# Nanobody substitutions at the surface of a Streptomyces levanase

The target was levanase from Streptomyces, possibly a single domain of it: MSWENAPGGKRYMIGWMNNWDYGQSIPTSPWRSAQSIPREMALRTINGRIRLTSKPVGSLESLRNKRPITASDVTVKNTSKPLIGPAAGNKALDIEATFSLKDADRFGLKARTGAGGEETVIGYDTTTQELYVDRTHSGAVDFNSTFPGVQTAPLKAKNGKVKLRILVDWSSVEVFGGNGEAVITDQIFPDPSSTGVEVFAEGGTATLDHMQAWQLKSIWR

The starting nanobody was: QVQLVESGGGLVQAGGSLRLSCAASGIPISRYAMAWYRQDPGKQRALVARILGVGTPTYDDSVKGRFTISRDNAKNTVHLQMNSLKPEDTAVYYCNASQLLYKGDYWGQGTQVTVSS

Backbone model:
């Protein structure tokens, strides 16, 4: 192994997304990162402060297939459970998930899971109150020592719940927390066959109240 | 500089109560899991009670119903209310602040609790 873990990717994407919002209007500006998905920007009052928030544009929902995979009331304690097995065409997913807080340190979903144990972790850390994406085992990570890493964004639970929207694509994951106050975008290079999704909890129990996962049509064809 | 300073330990008769306090400086406790650990002579530190940044408390089974962990974010302090104390509760109690994603792991110097029979 000639490369070290790299936390830098998440900082670039978070910083670029927040900074680019003013200088590059959706839908007319090209993204300067690996992102290709347009965003809606809004000013909102969150925790007593005005915040700039970002959400996927509403027209993205027109790319969803008609038959989502669903899960409800899935409890996990110190484990992972599969929700979506590997199947052709699951590389591009639009996932909406709501979790109830219990006593776990961390919980969330793992995307692009594969037989070799690769995974991209989309989680919530209840100790720091942060959304995070951990790509340290997401596939090809050794090509640059600064590539593997964990990216974070502050996110407070609302009414004891955490809402996530996760856009999984061939070489990226984009995560929107809450009402768009937390956004993380990462490039990933998983094996093409790694198309699984799992739910997990660490250090205790969490409940996935509801999940819907739609396969997305290609926006470029 | 991060400091955690415990207070409130001491000698108490069995059945009595103590309230431990941990004053934190250099970090906002709302961004940490705060915990109380105890160390019996000759043993490793063991978790007694923990409170997450989101506010959820958890307890070792041996102290449930007798001990209550709480925090005051405005004063940046964490407390352990210890009721119905037993001689087996005699130990050095340590305050801990941790963040798993950011190598944050801070400890106080400990405060002695001694429960006489």
């Amino acid at each position: 192994m000639s490369w070290e873990n790299a936390p830098g990717g998440k900082r670039y994407m978070i910083g670029w997304m927040n900074n680019w919002d003013y200088g590059q209007s959706i839908p007319t500006s090209p993204w300067r990162s690996a992102q290709s998905i347009p965003r809606e920007m809004a000013l909102r009052t969150i925790n007593g402060r005005i915040r700039l928030t970002s959400k996927p544009v509403g027209s993205l929902e027109s790319l969803r297939n008609k038959r989502p995979i669903t899960a409800s009331d899935v409890t996990v304690k110190n484990t992972s459970k599969p929700l979506i097995g590997p199947a052709a065409g699951n590389k591009a997913l639009d996932i909406e998930a709501t979790f109830s807080l219990k006593d776990a340190d961390r919980f969330g979903l793992k995307a692009r899971t594969g037989a070799g144990g690769e995974e991209t972790v989309i989680g919530y850390d209840t100790t720091t109150q942060e959304l995070y994406v951990d790509r340290t085992h997401s596939g090809a990570v050794d090509f640059n020592s600064t590539f593997p890493g964990v990216q974070t964004a502050p996110l407070k639970a609302k009414n004891g719940k955490v809402k996530l929207r996760i856009l999984v694509d061939w070489s990226s994951v984009e995560v929107f927390g809450g009402n768009g106050e937390a956004v993380i975008t990462d490039q990933i290079f998983p094996d093409p066959s790694s198309t699984g999704v799992e739910v997990f909890a660490e250090g205790g129990t969490a409940t996935l109240d509801h999940m819907q996962a739609w396969q997305l049509k290609s926006i470029w064809r | 500089q991060v400091q955690l300073v415990e207070s409130g330990g001491g000698l108490v008769q069995a059945g009595g109560s103590l309230r431990l306090s941990c004053a934190a400086s250099g970090i906002p406790i709302s961004r940490y899991a705060m915990a109380w650990y105890r160390q019996d002579p000759g043993k490793q530190r063991a978790l007694v009670a923990r409170i997450l940044g989101v506010g959820t408390p958890t307890y070792d089974d041996s102290v449930k119903g007798r001990f209550t962990i709480s925090r005051d974010n405005a004063k940046n302090t964490v407390h352990l209310q210890m009721n119905s104390l037993k001689p087996e509760d005699t130990a050095v109690y340590y305050c801990n602040a941790s963040q798993l994603l950011y190598k944050g792991d801070y400890w106080g110097q400990g405060t002695q609790v001694t429960v006489s029979s």

All structures here, and every gain, loss or tie, came from computation rather than measurement.

## The CDR1 and CDR2 loops

The first mutant, G53H in CDR2 (numbering runs sequentially along each chain), was a far poorer predicted binder than the starting design, which served as the initial reference. The backbone of Gly53 had hydrogen bonded to the target's Thr126 backbone and to its Gln129. With histidine, the complex could not be modelled with confidence. Glycine lets a loop approach very closely, and there was probably no room for a ring.

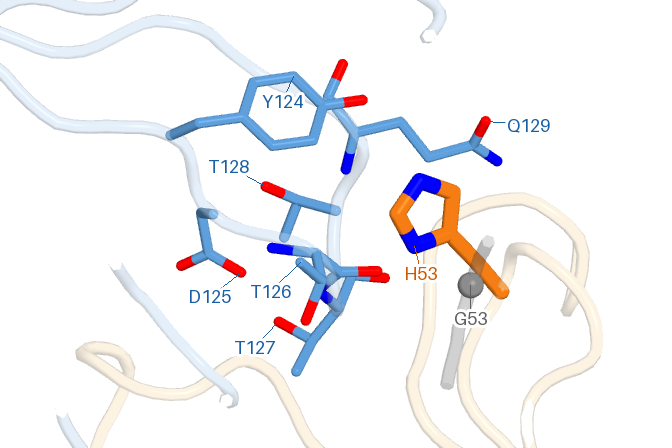
G53H laid onto the earlier pose, with the old residue in gray, the new side chain in orange and target residues Tyr124 to Gln129 in blue. Here and below, any dashes link polar atoms that lie close in one sampled model; a bond that most other predictions lack is treated as absent in the text.

With Y32F in CDR1, the modelled interaction got stronger. Both tyrosine and phenylalanine made a backbone-to-backbone hydrogen bond with the target's Thr127, so that contact did not need the hydroxyl. The nanobody's Val54 also gained packing against the target's Tyr124. A small shift in how the loops sat may have helped, though the contacts at position 32 did not explain the gain. This mutant became the reference.

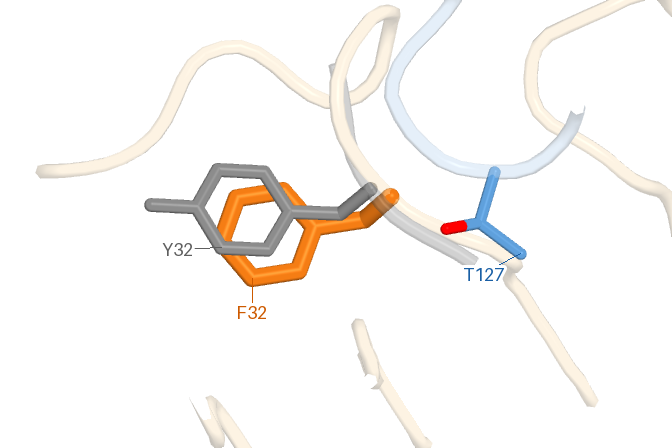
Y32F beside the target's Thr127.

T56I, in CDR2, came out ahead in the prediction and was carried forward too. Thr56 had hydrogen bonded to the backbone of the target's Lys102 and rested against Asp103. Isoleucine gave up those contacts and packed against the target's Leu101 and Lys102. A leucine and the carbon chain of a lysine both offer nonpolar surface, and covering it was apparently worth more than the lost hydrogen bond.

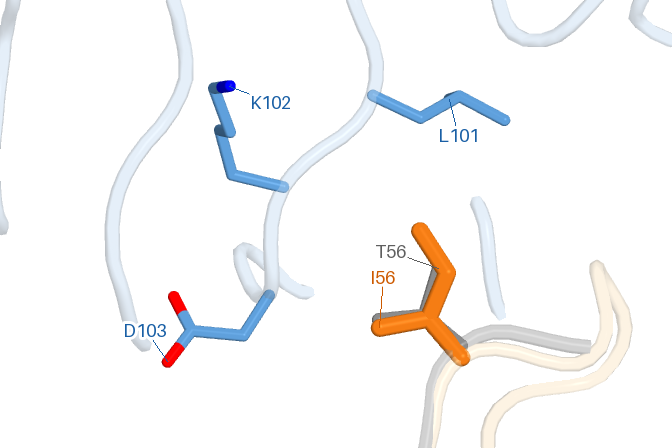
T56I with target residues Leu101, Lys102 and Asp103.

## The CDR3 loop

The calculation disfavored K103G. Neither the nanobody's Lys103 nor the glycine touched the target consistently, although the nanobody's Arg31 lost its hydrogen bond to the backbone of the target's Thr128. The effect was presumably indirect, perhaps because glycine made CDR3 more flexible.

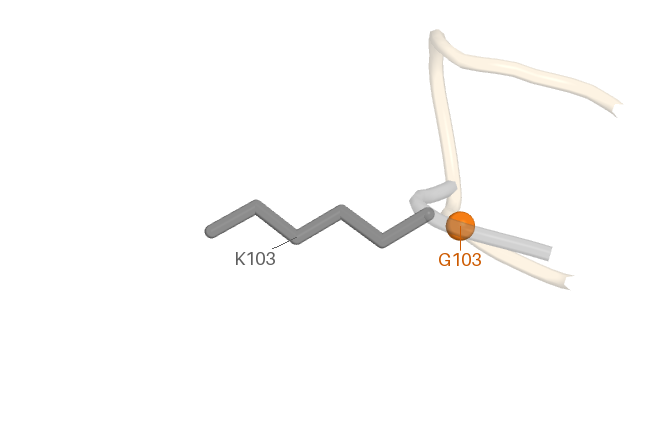
K103G, with no target residue near enough to be drawn.

Y102F made the modelled interaction much weaker. The nanobody's Tyr102 had packed against the target's Thr128 and Glu130 while hydrogen bonding to Glu130 and Thr152. Phenylalanine lacks only the hydroxyl, yet it left the complex without a reliable pose, which suggests that those hydrogen bonds mattered greatly.

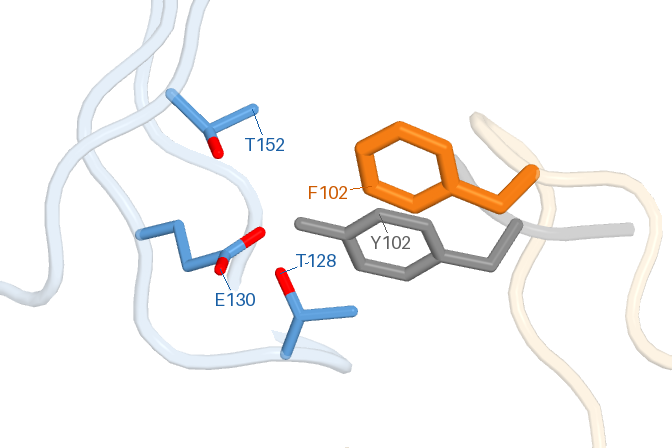
Y102F with target residues Thr128, Glu130 and Thr152.

Y102W also fell far behind the reference in the prediction, and again no trustworthy arrangement emerged. Tryptophan can donate a hydrogen bond, but from the side of a bulkier ring system. It probably could not meet the target's Glu130 and Thr152 as the tip of tyrosine did.

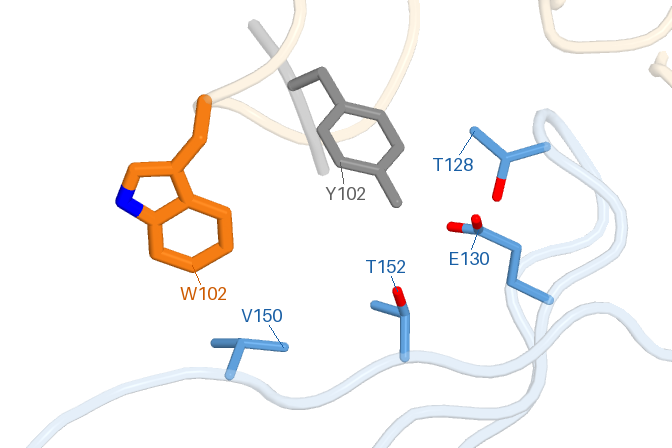
Y102W with target residues Thr128, Glu130, Val150 and Thr152.

Shortening the nanobody's Gln99 with Q99N gave a much poorer predicted binder. Glutamine had packed against the target's Thr128, and asparagine still did, so the contacts did not account for the drop. The amide's exact reach may have been important.

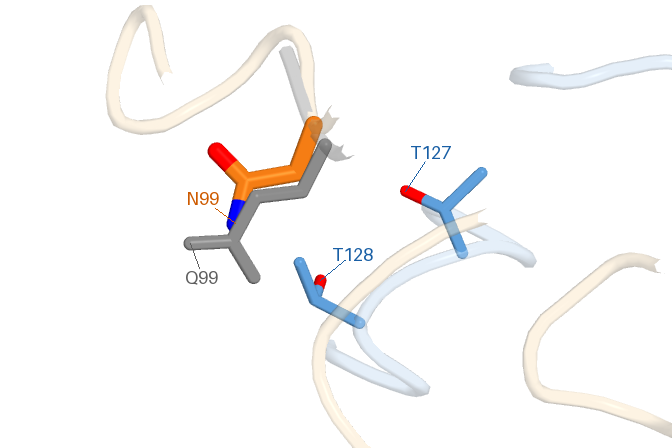
Q99N beside the target's Thr127 and Thr128.

L101T finished about level in the prediction, and the reference stayed unchanged. The nanobody's Leu101 had packed against the target's Asp125 and Tyr132, whereas threonine hydrogen bonded to Asp125 through both side chain and backbone. The neighboring Leu100 gained a backbone hydrogen bond to the target's Thr127, while Arg31 lost its bond to Thr128. Polar contacts seem to have roughly replaced the packing.

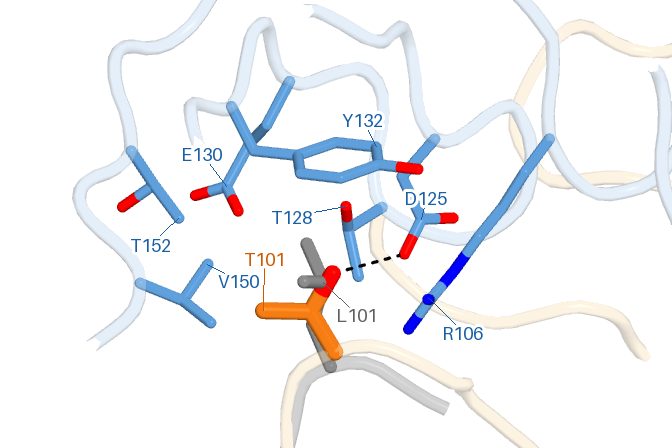
L101T among target residues including Asp125, Thr128 and Tyr132.

The modelled interaction got weaker with L101R. Arginine might have paired with the target's Asp125, but it made no lasting contact at all. Leucine's packing was lost, as was that of the nanobody's Tyr102 against Glu130. This position appeared to accept either nonpolar or polar side chains, provided they stayed against the target.

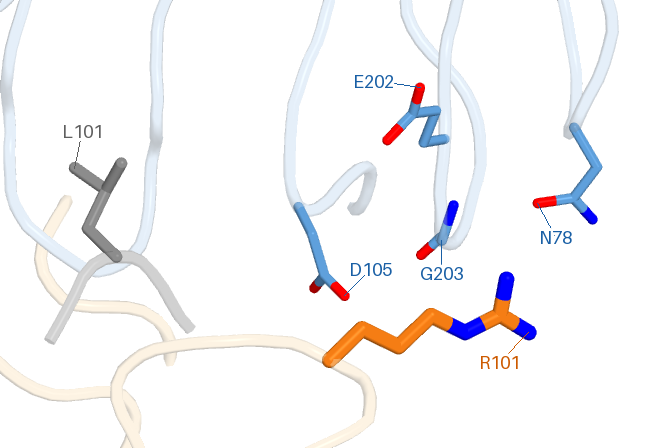
L101R with the old binder laid onto the new pose, showing target residues Asn78, Asp105, Glu202 and Gly203.

## Charged and polar positions in CDR2 and CDR1

R50N was strongly disfavored by the calculation. Arg50, in CDR2, had formed a salt bridge with the target's Asp105, and with asparagine the nanobody found no convincing placement. Shorter and uncharged, asparagine could not reproduce that pairing, which was likely an anchor for the interface.

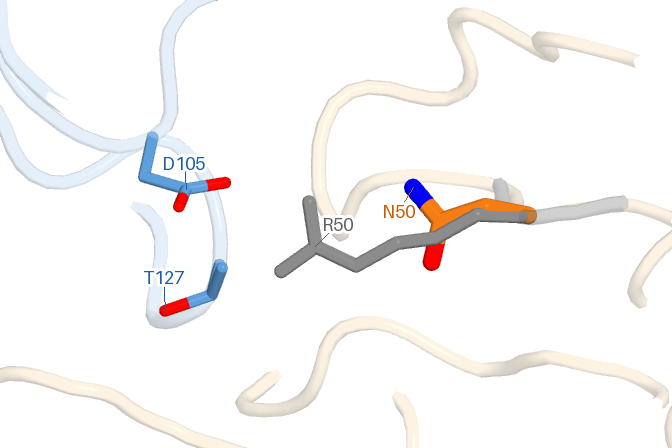
R50N with the target's Asp105 and Thr127.

S30D, in CDR1, was a better predicted binder and became the new reference. Aspartate kept serine's backbone hydrogen bond to the target's Gln129, while the neighboring Arg31 lost its salt bridge with the target's Glu130. These contacts did not explain the improvement. Attraction to the target's nearby Lys156 is conceivable, but no steady contact with it appeared.

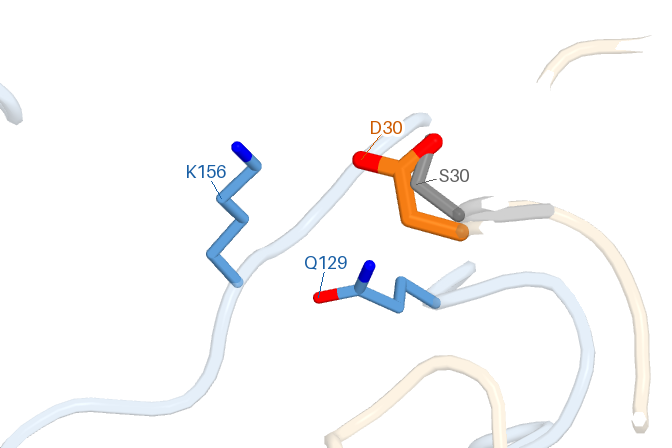
S30D with the target's Gln129 and Lys156.

## CDR3 and the target's Thr128 and Glu130

Y102T came out far behind in the prediction. Threonine has a hydroxyl, but it kept none of tyrosine's contacts with the target's Thr128, Glu130 and Thr152, probably because it was too short. The nanobody's Leu52 also came off the target's Thr126. Arg31 regained its salt bridge with Glu130, which evidently did not compensate.

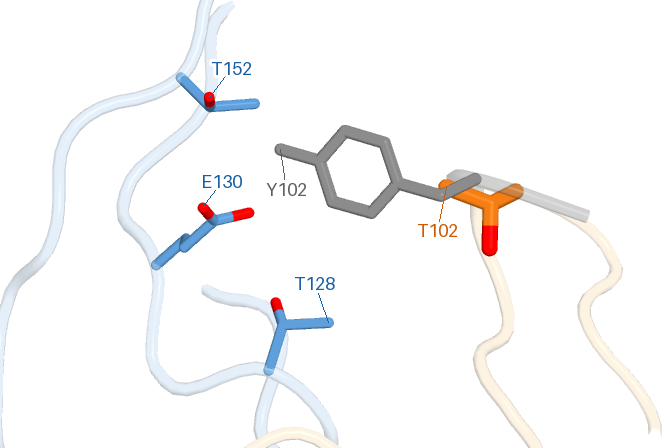
Y102T with target residues Thr128, Glu130 and Thr152.

With Q99T, the modelled interaction became much weaker. Threonine still packed against the target's Thr128 and added a hydrogen bond to Thr127, but the nanobody's Tyr102 lost its bond to Thr152. Both shorter replacements for Gln99 had fared badly, suggesting that glutamine's length helped CDR3 sit properly.

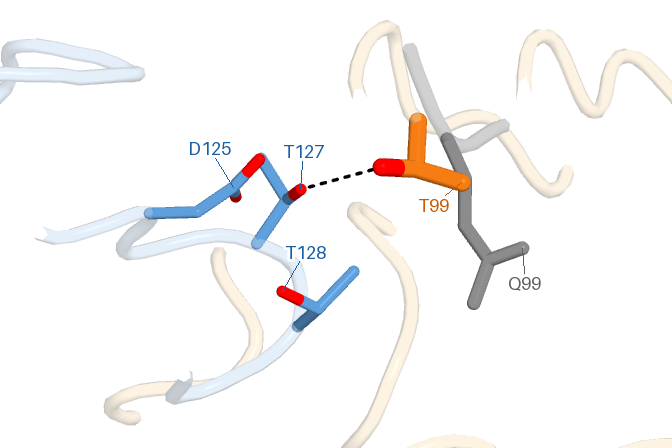
Q99T with target residues Asp125, Thr127 and Thr128.

K103G, tried again on the reference containing Asp30, was once more a poorer predicted binder. Position 103 remained clear of the target. The nanobody's Arg31 and Leu101 gained a salt bridge and packing, respectively, with the target's Glu130, but Arg31 again lost its bond to Thr128. That loss was unlikely to be the whole reason, since L101T had shared it without penalty.

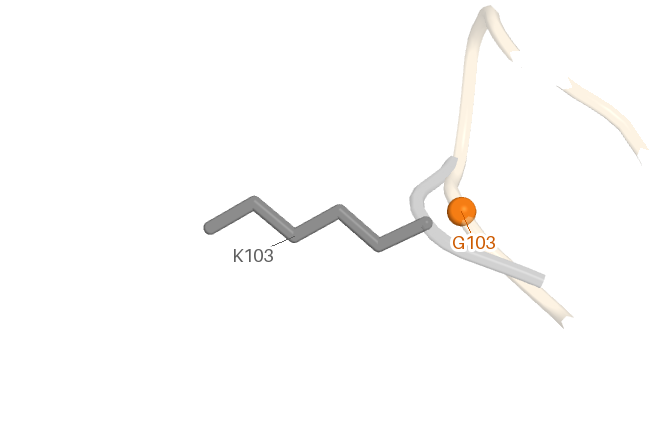
K103G in the Asp30 background, with no target residue within drawing range.

The calculation disfavored Y102R, though less severely than the other substitutions at this position. Arginine formed a salt bridge with the target's Glu130 and kept a hydrogen bond to Thr152, but lacked tyrosine's packing on Thr128 and Glu130. The nanobody's Leu100 and Leu101 picked up packing on the target's Asp105 and Tyr132, respectively. Reaching both polar partners probably limited the damage, while tyrosine supplied a well-placed ring as well.

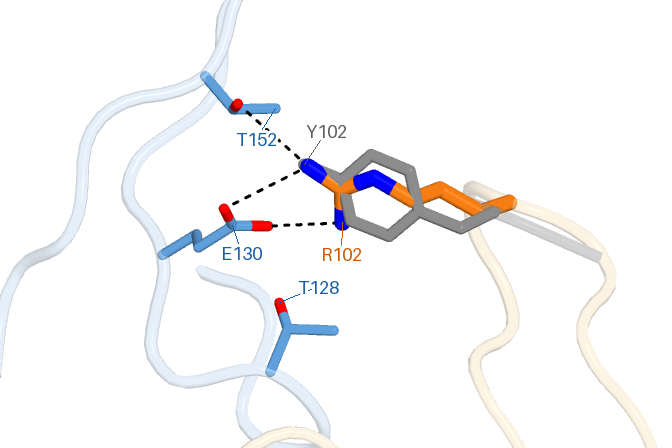
Y102R with target residues Thr128, Glu130 and Thr152.

## CDR2 and the target's Asp103 and Thr126

L52I produced a far poorer predicted binder. The nanobody's Leu52 had packed against the target's Asp103 and Thr126, whereas isoleucine touched Thr127 instead. The two side chains are equally large, but isoleucine branches closer to the backbone, and that shape seemingly could not fill the same space.

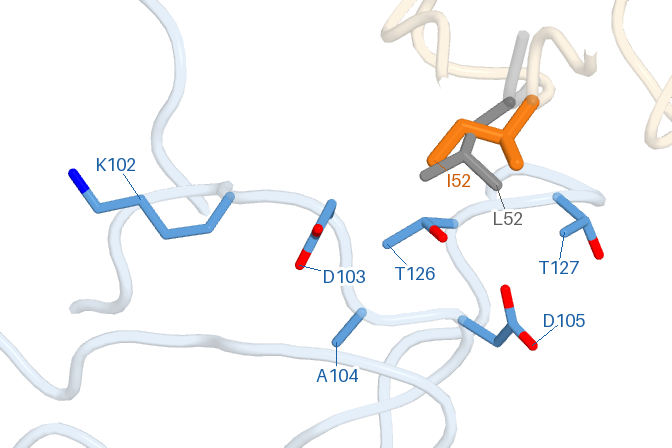
L52I among target residues including Asp103, Thr126 and Thr127.

## The whole interface

The best design combined Y32F, T56I and S30D. It came out far ahead of the starting nanobody in the prediction, with a confidently modelled interface.

Its sequence was: QVQLVESGGGLVQAGGSLRLSCAASGIPIDRFAMAWYRQDPGKQRALVARILGVGIPTYDDSVKGRFTISRDNAKNTVHLQMNSLKPEDTAVYYCNASQLLYKGDYWGQGTQVTVSS

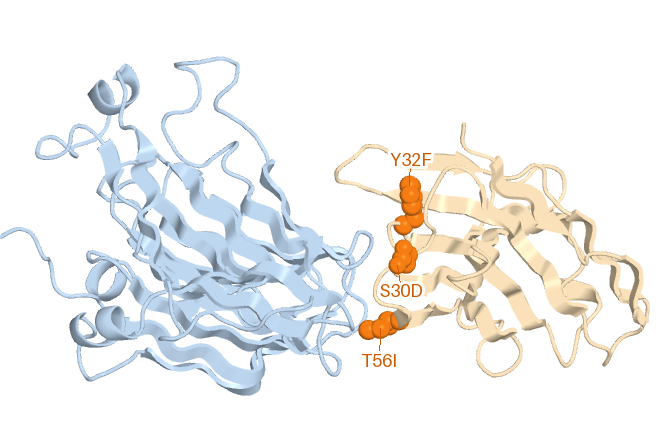
The final complex, with the target in pale blue, the nanobody in pale orange and the substituted side chains as orange spheres.

The predictions favored a binder that lay close against the target from Thr126 to Gln129, held by backbone hydrogen bonds from its positions 30, 32, 53 and 54. Glycine suited position 53, while aspartate at 30 and phenylalanine at 32 helped for less obvious reasons. The calculation also favored Arg50 opposite the target's Asp105, and Tyr102 with both its ring and its hydroxyl against the patch formed by Thr128, Glu130 and Thr152.

For packing, the preferred side chains were leucine at binder position 52, glutamine at 99 and the nonpolar isoleucine at 56, facing the target's Leu101 and Lys102. Binder position 101 accepted leucine or threonine. The predictions argued against bulk at 53, losing the long, charged side chain at 50, shortening 99, arginine at 101 and glycine at 103. Even the conservative-looking L52I and Y102F carried large predicted costs.